The binder covers a largely helical surface, edged by loops, on a DUF3240 domain-containing protein from Metallibacterium scheffleri. This surface mixes small nonpolar side chains with acidic and neutral polar ones, and the binder, a nanobody, meets it with its three CDR loops and part of its framework.

Target sequence: MNHDTDTLQLVLIAPRAVEDALLDALLTAQPALGGFSTLRIDGHAEDFRRASVRELVRGRIERTQFTLVLPTARVAQLLDALGTQFKGAGLHWWTTPVNDHGRLA

Starting nanobody: QVQLQESGGGLVQPGGSLRLSCAASGRIFSIPISSWFRQAPGKEREFVAVASWRSGSTFYADSVQGRFTVSRDDAKNTVYLQMNSLKPEDTAVYYCAILALDSSGRSPNYWGQGTQVTVSA

A model of the two together, with the target as the first chain:
């Protein structure tokens, strides 16, 4: 049984240009975060203010999604730490509860 | 322990240029990330730029895009903010922040004490 009953999925959405800096922050975080995943996505609608001419022509704004599964307290700690370098850098985030998780061993 | 020292601020006319420096001292293995922020009197601190030193990728606030450029000198552990085409709205105290990997394997964030930039006729 997993004893982390207060587990969240954290989703971070970042501008493509911020991806590498955010990745560096996550890979060097203390304590280590374990595994997480990324997905390149297109944003639509209200994000056009920062779109390049190419993005405006295509009707798509390039973003990267990061997905992490972490204890609730660790999510709070991580978001606070990320604020040091990224507050105002266009990051959006949300959490959802995770009922169960684990590794298939 | 790492300490940051910003420098290069001052008084400049609109349209002028300044280069800010952020020198990091102490036991540092690497600096994967640096950022610049600014705070005008009576306002909240505002994001200016973030850079990954690993990849060279940079991202700028809309208000400075095309006018400001971040760069670095790895030999000196120094990050720079080149500010061109300055406007009165750029008047603020400028702060650098870094995420450093220190010799103990920790990666804490550090802030400088700030340097004043004033843009006025």

Residues are numbered sequentially along each chain, not by an antibody scheme. The structures and effects on binding are a prediction model's presumably sensible guesses, and none is measured. Each mutant is made from the current lead, the best design so far, which is at first the starting nanobody.

Q: The binder's Phe59, in CDR2, rests against the target's Pro15, Ala17, Val18, Arg50 and Ala89. What does Phe59Met do?

A: It is predicted to weaken binding greatly, and the mutant cannot be placed reliably on the target. Methionine is also hydrophobic, but its flexible chain probably cannot replace a broad, rigid ring on this mostly nonpolar patch.

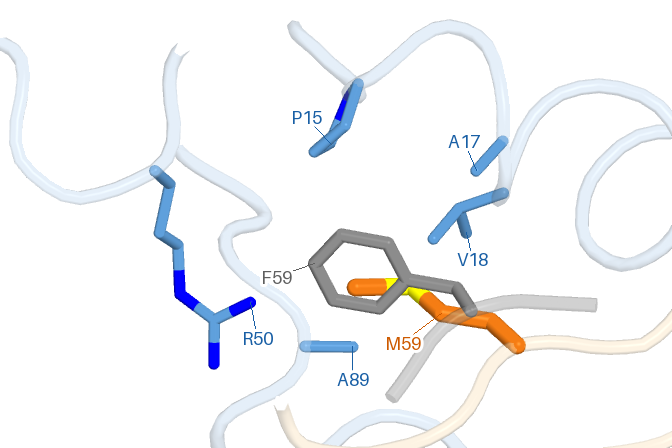
Phe59Met, with the old side chain in gray, the new one in orange, and the target's Pro15, Ala17, Val18, Arg50 and Ala89 in blue. These views use one predicted model apiece and draw its polar contacts as dashes; the description keeps to bonds found in a majority of the models.

Q: In the binder's CDR3, the backbone of Gly105 hydrogen-bonds to the target's Gln30. How does Gly105Val fare?

A: It is far inferior by the score. No trustworthy binding arrangement emerges. Glycine allows backbone angles that other residues resist, and the loop may need that freedom.

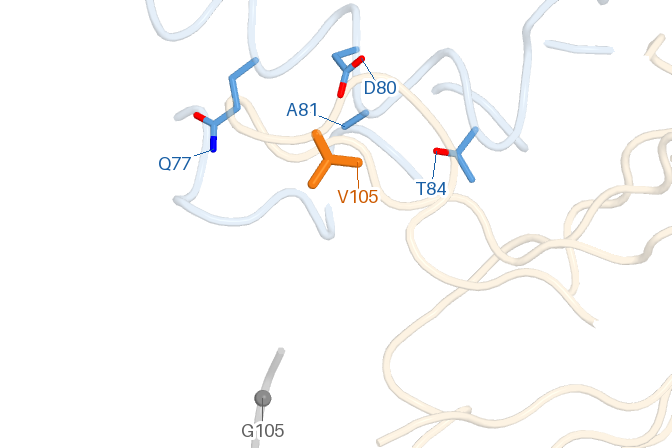
Gly105Val laid onto the current lead's pose, with the target's Gln77, Asp80, Ala81 and Thr84.

Q: Ala51, in the binder's CDR2, only grazes the target's Ala21. What follows from Ala51Val?

A: Predicted binding diminishes sharply, and the nanobody's position becomes uncertain. So faint a contact does not explain the loss, which may come from a change in how CDR2 sits within the nanobody.

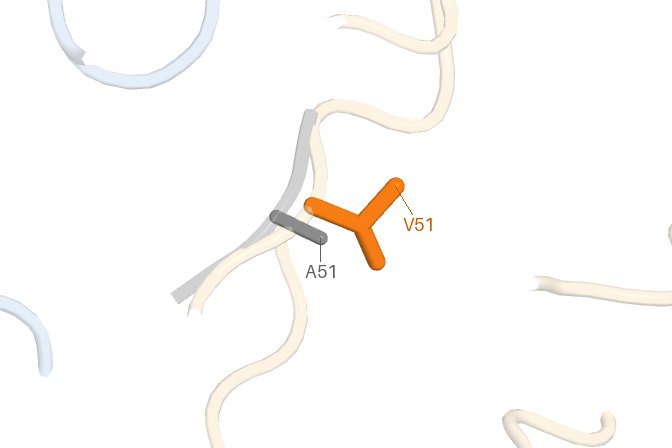
Ala51Val, with no target residue near enough to be drawn.

Q: The binder's Ile33, in CDR1, lies against the target's Ala21, Asp24, Ala25, Gln85 and Phe86. What is the effect of Ile33Val?

A: It is predicted to boost binding, and this mutant becomes the current lead. Val33 keeps only the contacts with Ala21 and Gln85. Valine has the same branched, nonpolar character with one carbon fewer, so it may fit more comfortably against the target's helices.

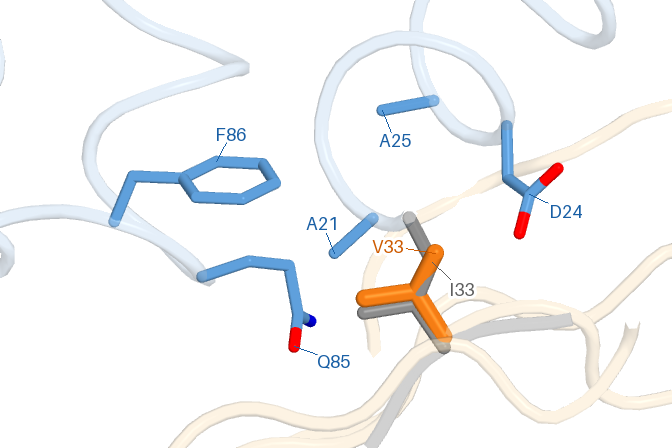
Ile33Val beside the target's Ala21, Asp24, Ala25, Gln85 and Phe86.

Q: Ser35, in the binder's CDR1, nestles against the target's Gln85, with hydrogen bonds involving the backbone and side chain of each. What happens with Ser35Asp?

A: The mutation is predicted to diminish binding severely. The modelled complex is unreliable, but a plausible cause is that aspartate brings a charge into a close-fitting site and cannot donate a hydrogen bond as serine's hydroxyl does.

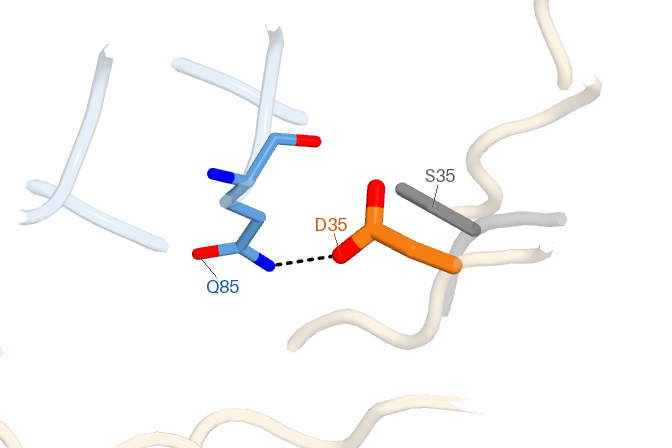
Ser35Asp beside the target's Gln85.

Q: What about Ser35Ala, at the same binder serine that hydrogen-bonds to the target's Gln85?

A: By the score, this mutant is far inferior to the current lead, and it finds no convincing placement. Alanine is small and uncharged, so the two substitutions together suggest that the hydroxyl itself matters.

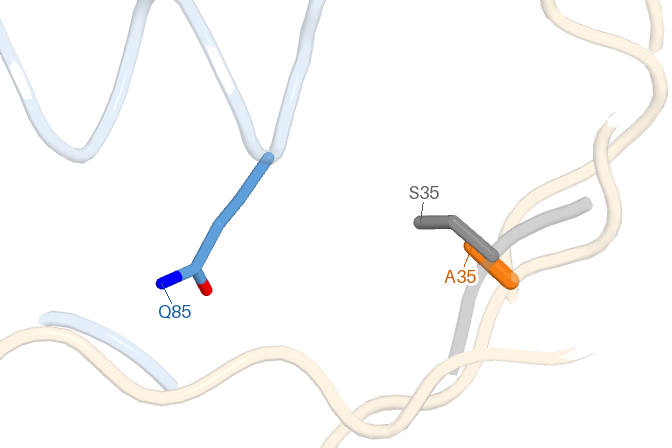
Ser35Ala beside the target's Gln85.

Q: The binder's Asn109, in CDR3, touches the target's Thr84 and hydrogen-bonds to Gln85 and the backbone of Ala81. How does Asn109Tyr compare?

A: It is predicted to weaken binding substantially. Tyr109 merely brushes those residues. Elsewhere in CDR3, Gly105 loses its bond to the target's Gln30, and Ser107 loses its hold on the target's Thr28. The bulky ring seems to displace the loop.

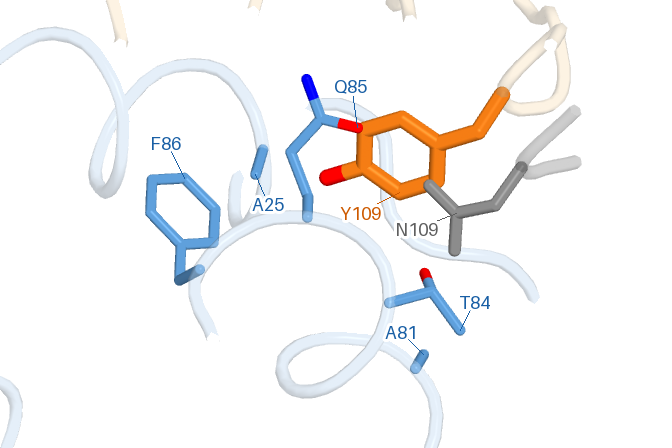
Asn109Tyr with the target's Ala25, Ala81, Thr84, Gln85 and Phe86.

Q: Ser34, in the binder's CDR1, makes only glancing contact with the target's Gln85. What does Ser34Asp bring?

A: A large drop in predicted binding follows, with no dependable model of the complex. The old contact says little about why, though a new charge might disturb the neighboring binder residues Val33 and Ser35.

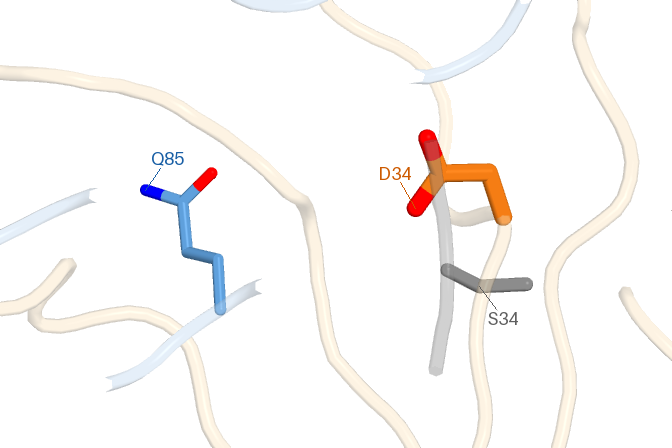
Ser34Asp near the target's Gln85.

Q: The binder's Gly105 still bonds through its backbone to the target's Gln30. What is the result of Gly105Leu?

A: The mutant is much inferior by the score. Leu105 makes no consistent target contact, and the interface shifts. The binder's Pro32 and Val33 gain contacts with the target's Thr28 and Ala25, respectively, and its Ser52 bonds to the backbone of the target's Asp20. However, Val33 leaves the target's Gln85, and Ser35 loses its backbone-mediated bonds with that residue. As with valine, replacing glycine may reshape CDR3.

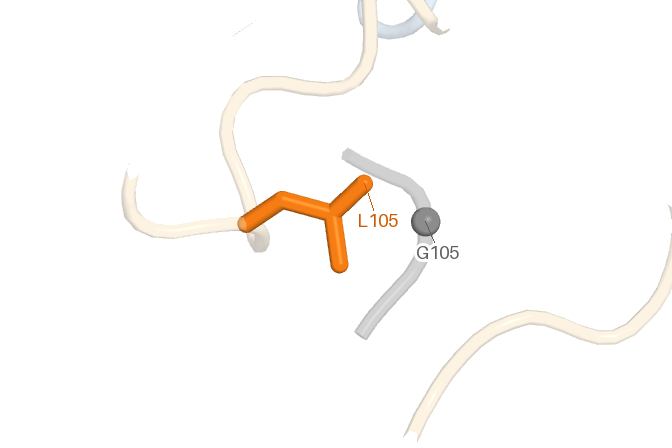
Gly105Leu, with the earlier binder laid onto the mutant's pose and no target residue close enough to be drawn.

Q: Ser107, in the binder's CDR3, sits against the target's Thr28 and hydrogen-bonds to its backbone. What comes of Ser107Gly?

A: Binding is predicted to weaken greatly, and how the mutant would sit is unclear. Glycine removes the hydroxyl and loosens the chain, either of which could cost the loop an anchor.

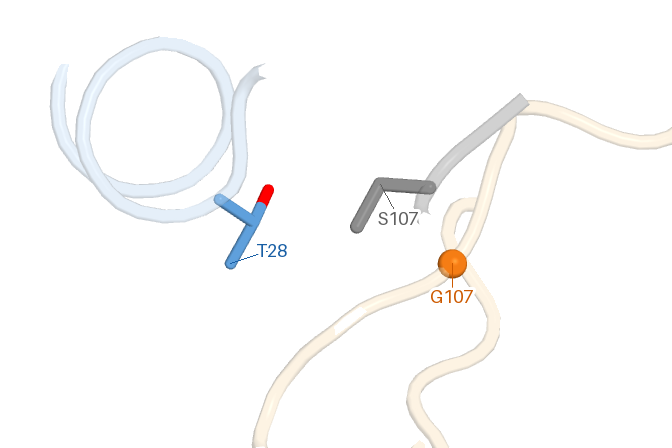
Ser107Gly beside the target's Thr28.

Q: The ring of the binder's Phe59 covers the target's Pro15, Ala17, Val18, Arg50 and Ala89. How does Phe59Val do?

A: It is far inferior by the score and yields no credible docked structure. Valine is probably too short to span the patch. Together with methionine, it suggests that hydrophobicity alone is not enough here.

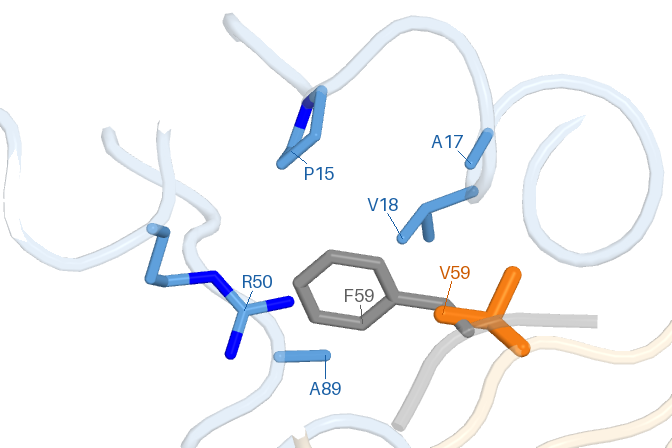
Phe59Val with the target's Pro15, Ala17, Val18, Arg50 and Ala89.

Q: Pro32, in the binder's CDR1, lightly brushes the target's Asp24 and Thr28. What does Pro32Val change?

A: It is predicted to strengthen binding, and it joins Ile33Val in the current lead. Val32 now rests against both target residues, perhaps because its branched side chain and freer backbone fit the helix better. The binder's Ser57 trades a hydrogen bond to the target's Asp20 for one to the backbone of Ala17, and the backbone of the binder's Ser35 lets go of the target's Gln85.

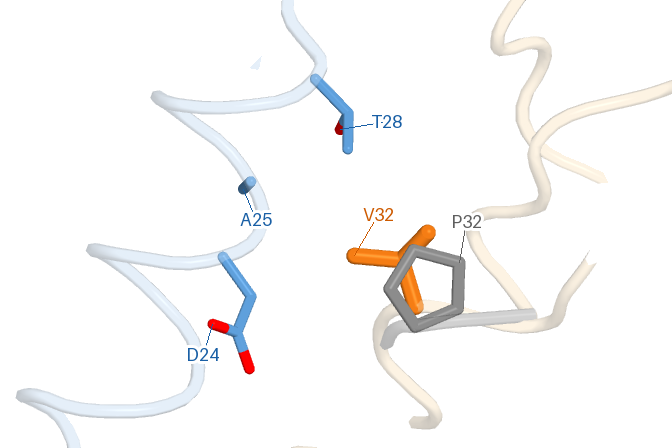
Pro32Val beside the target's Asp24, Ala25 and Thr28.

Q: The binder's Ser55, in CDR2, touches and hydrogen-bonds to the target's Asp20. What is the effect of Ser55Ile?

A: The mutation is predicted to diminish binding sharply. Ile55 still touches Asp20 but cannot bond to it, and a nonpolar group probably suits that carboxylate poorly. The binder's Ser35 and Ser57 revert to their earlier bonding, while its Val32 loses contact with the target's Thr28.

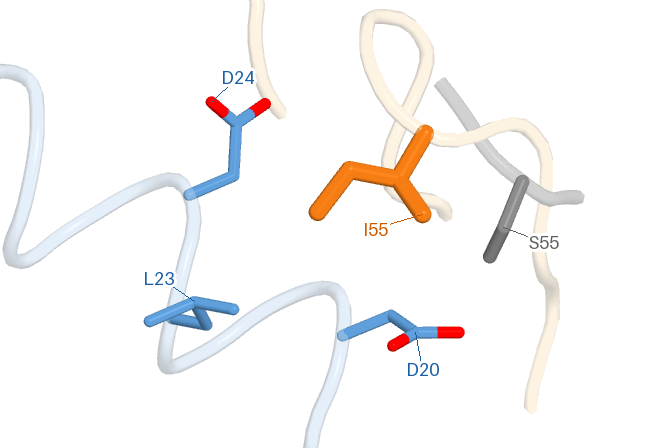
Ser55Ile with the target's Asp20, Leu23 and Asp24.

Q: Thr58, in the binder's CDR2, scarcely reaches the target's Ala17. How does Thr58Asp fare?

A: Predicted binding is essentially unchanged, so the current lead keeps threonine. Asp58 stays just as marginal to the interface, which may be why its charge is tolerated. A salt bridge appears between the binder's Asp62 and the target's Arg49, without evident net benefit.

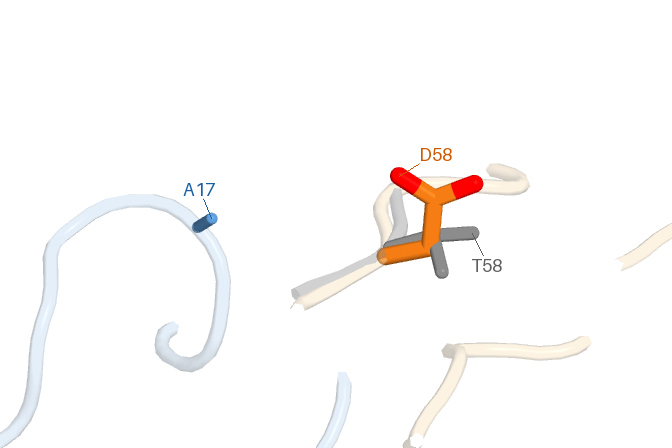
Thr58Asp near the target's Ala17.

Q: The binder's Ala51 remains in faint contact with the target's Ala21. What happens with Ala51Trp?

A: This mutant is inferior by the score. Trp51 also only skims Ala21, so the contacts offer no explanation. The smaller valine costs more, albeit in an earlier lead, which hints at an effect on local shape beyond simple bulk.

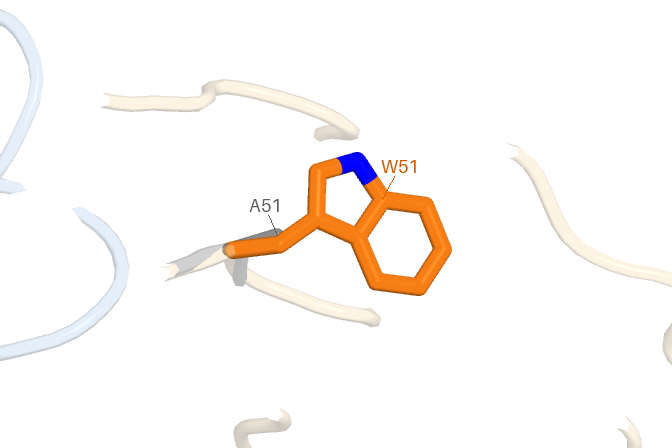
Ala51Trp, with no target residue near enough to be drawn.

Q: With Val32 and Val33 both present, the binder's Asn109 touches the target's Thr84 and hydrogen-bonds to Gln85. What does Asn109Tyr do in this setting?

A: Once more it is predicted to weaken binding greatly, this time leaving no reliable placement. The loss in both backgrounds suggests that the site suits a compact amide better than a large ring.

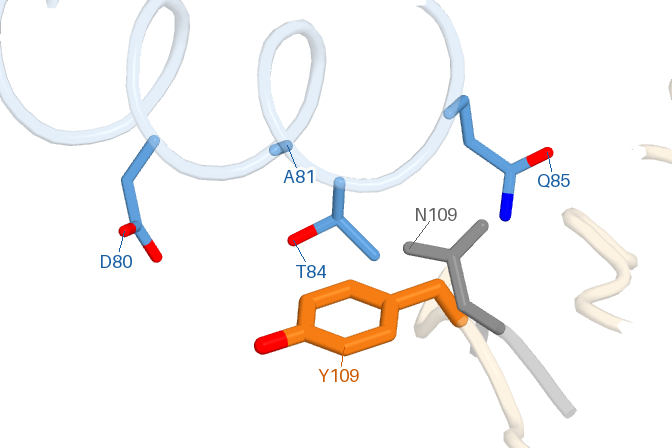
Asn109Tyr with the target's Asp80, Ala81, Thr84 and Gln85.

The best design overall is Pro32Val + Ile33Val. It is far superior to the starting nanobody by the score, and its interface is predicted with confidence.

Final sequence: QVQLQESGGGLVQPGGSLRLSCAASGRIFSIVVSSWFRQAPGKEREFVAVASWRSGSTFYADSVQGRFTVSRDDAKNTVYLQMNSLKPEDTAVYYCAILALDSSGRSPNYWGQGTQVTVSA

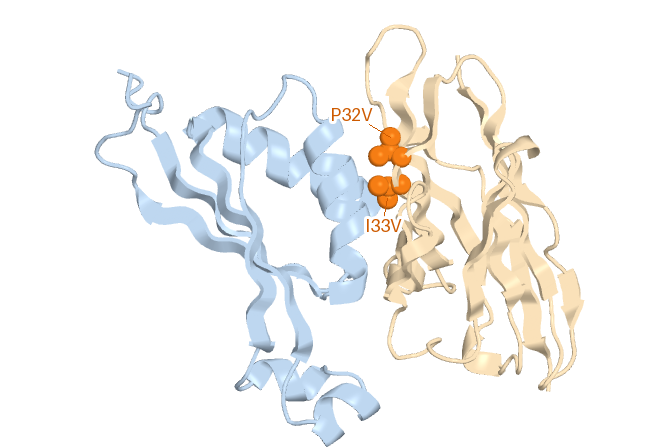
The whole final complex, with the target in pale blue, the binder in pale orange, and the side chains of Pro32Val + Ile33Val as orange spheres.

Against this target, the predictions favor compact nonpolar side chains at binder positions 32 and 33, where valines meet the target's Asp24 and Thr28, and Ala21 and Gln85, respectively. They favor an aromatic ring at binder position 59, over the target's Pro15, Ala17, Val18 and Ala89. They also favor small hydrogen-bonding residues on the binder: Ser35 and Asn109 for the target's Gln85, Ser55 for its Asp20, and Ser107 for the backbone of its Thr28.

Other modelled contacts are untested by mutation. These include salt bridges from the binder's Arg54 to the target's Asp20 and Asp24, and packing of the binder's Phe37, Phe47, Val50 and Trp111 along the target's stretch from Thr84 to Ala89.

The predictions argue against removing the hydroxyls at binder positions 35, 55 and 107, placing aspartate at 34 or 35, replacing the ring at 59 with an aliphatic chain, or putting a bulky ring at 109. They also favor keeping the binder's Ala51 and Gly105, which contribute little direct contact in the final model but may help shape the loops that do.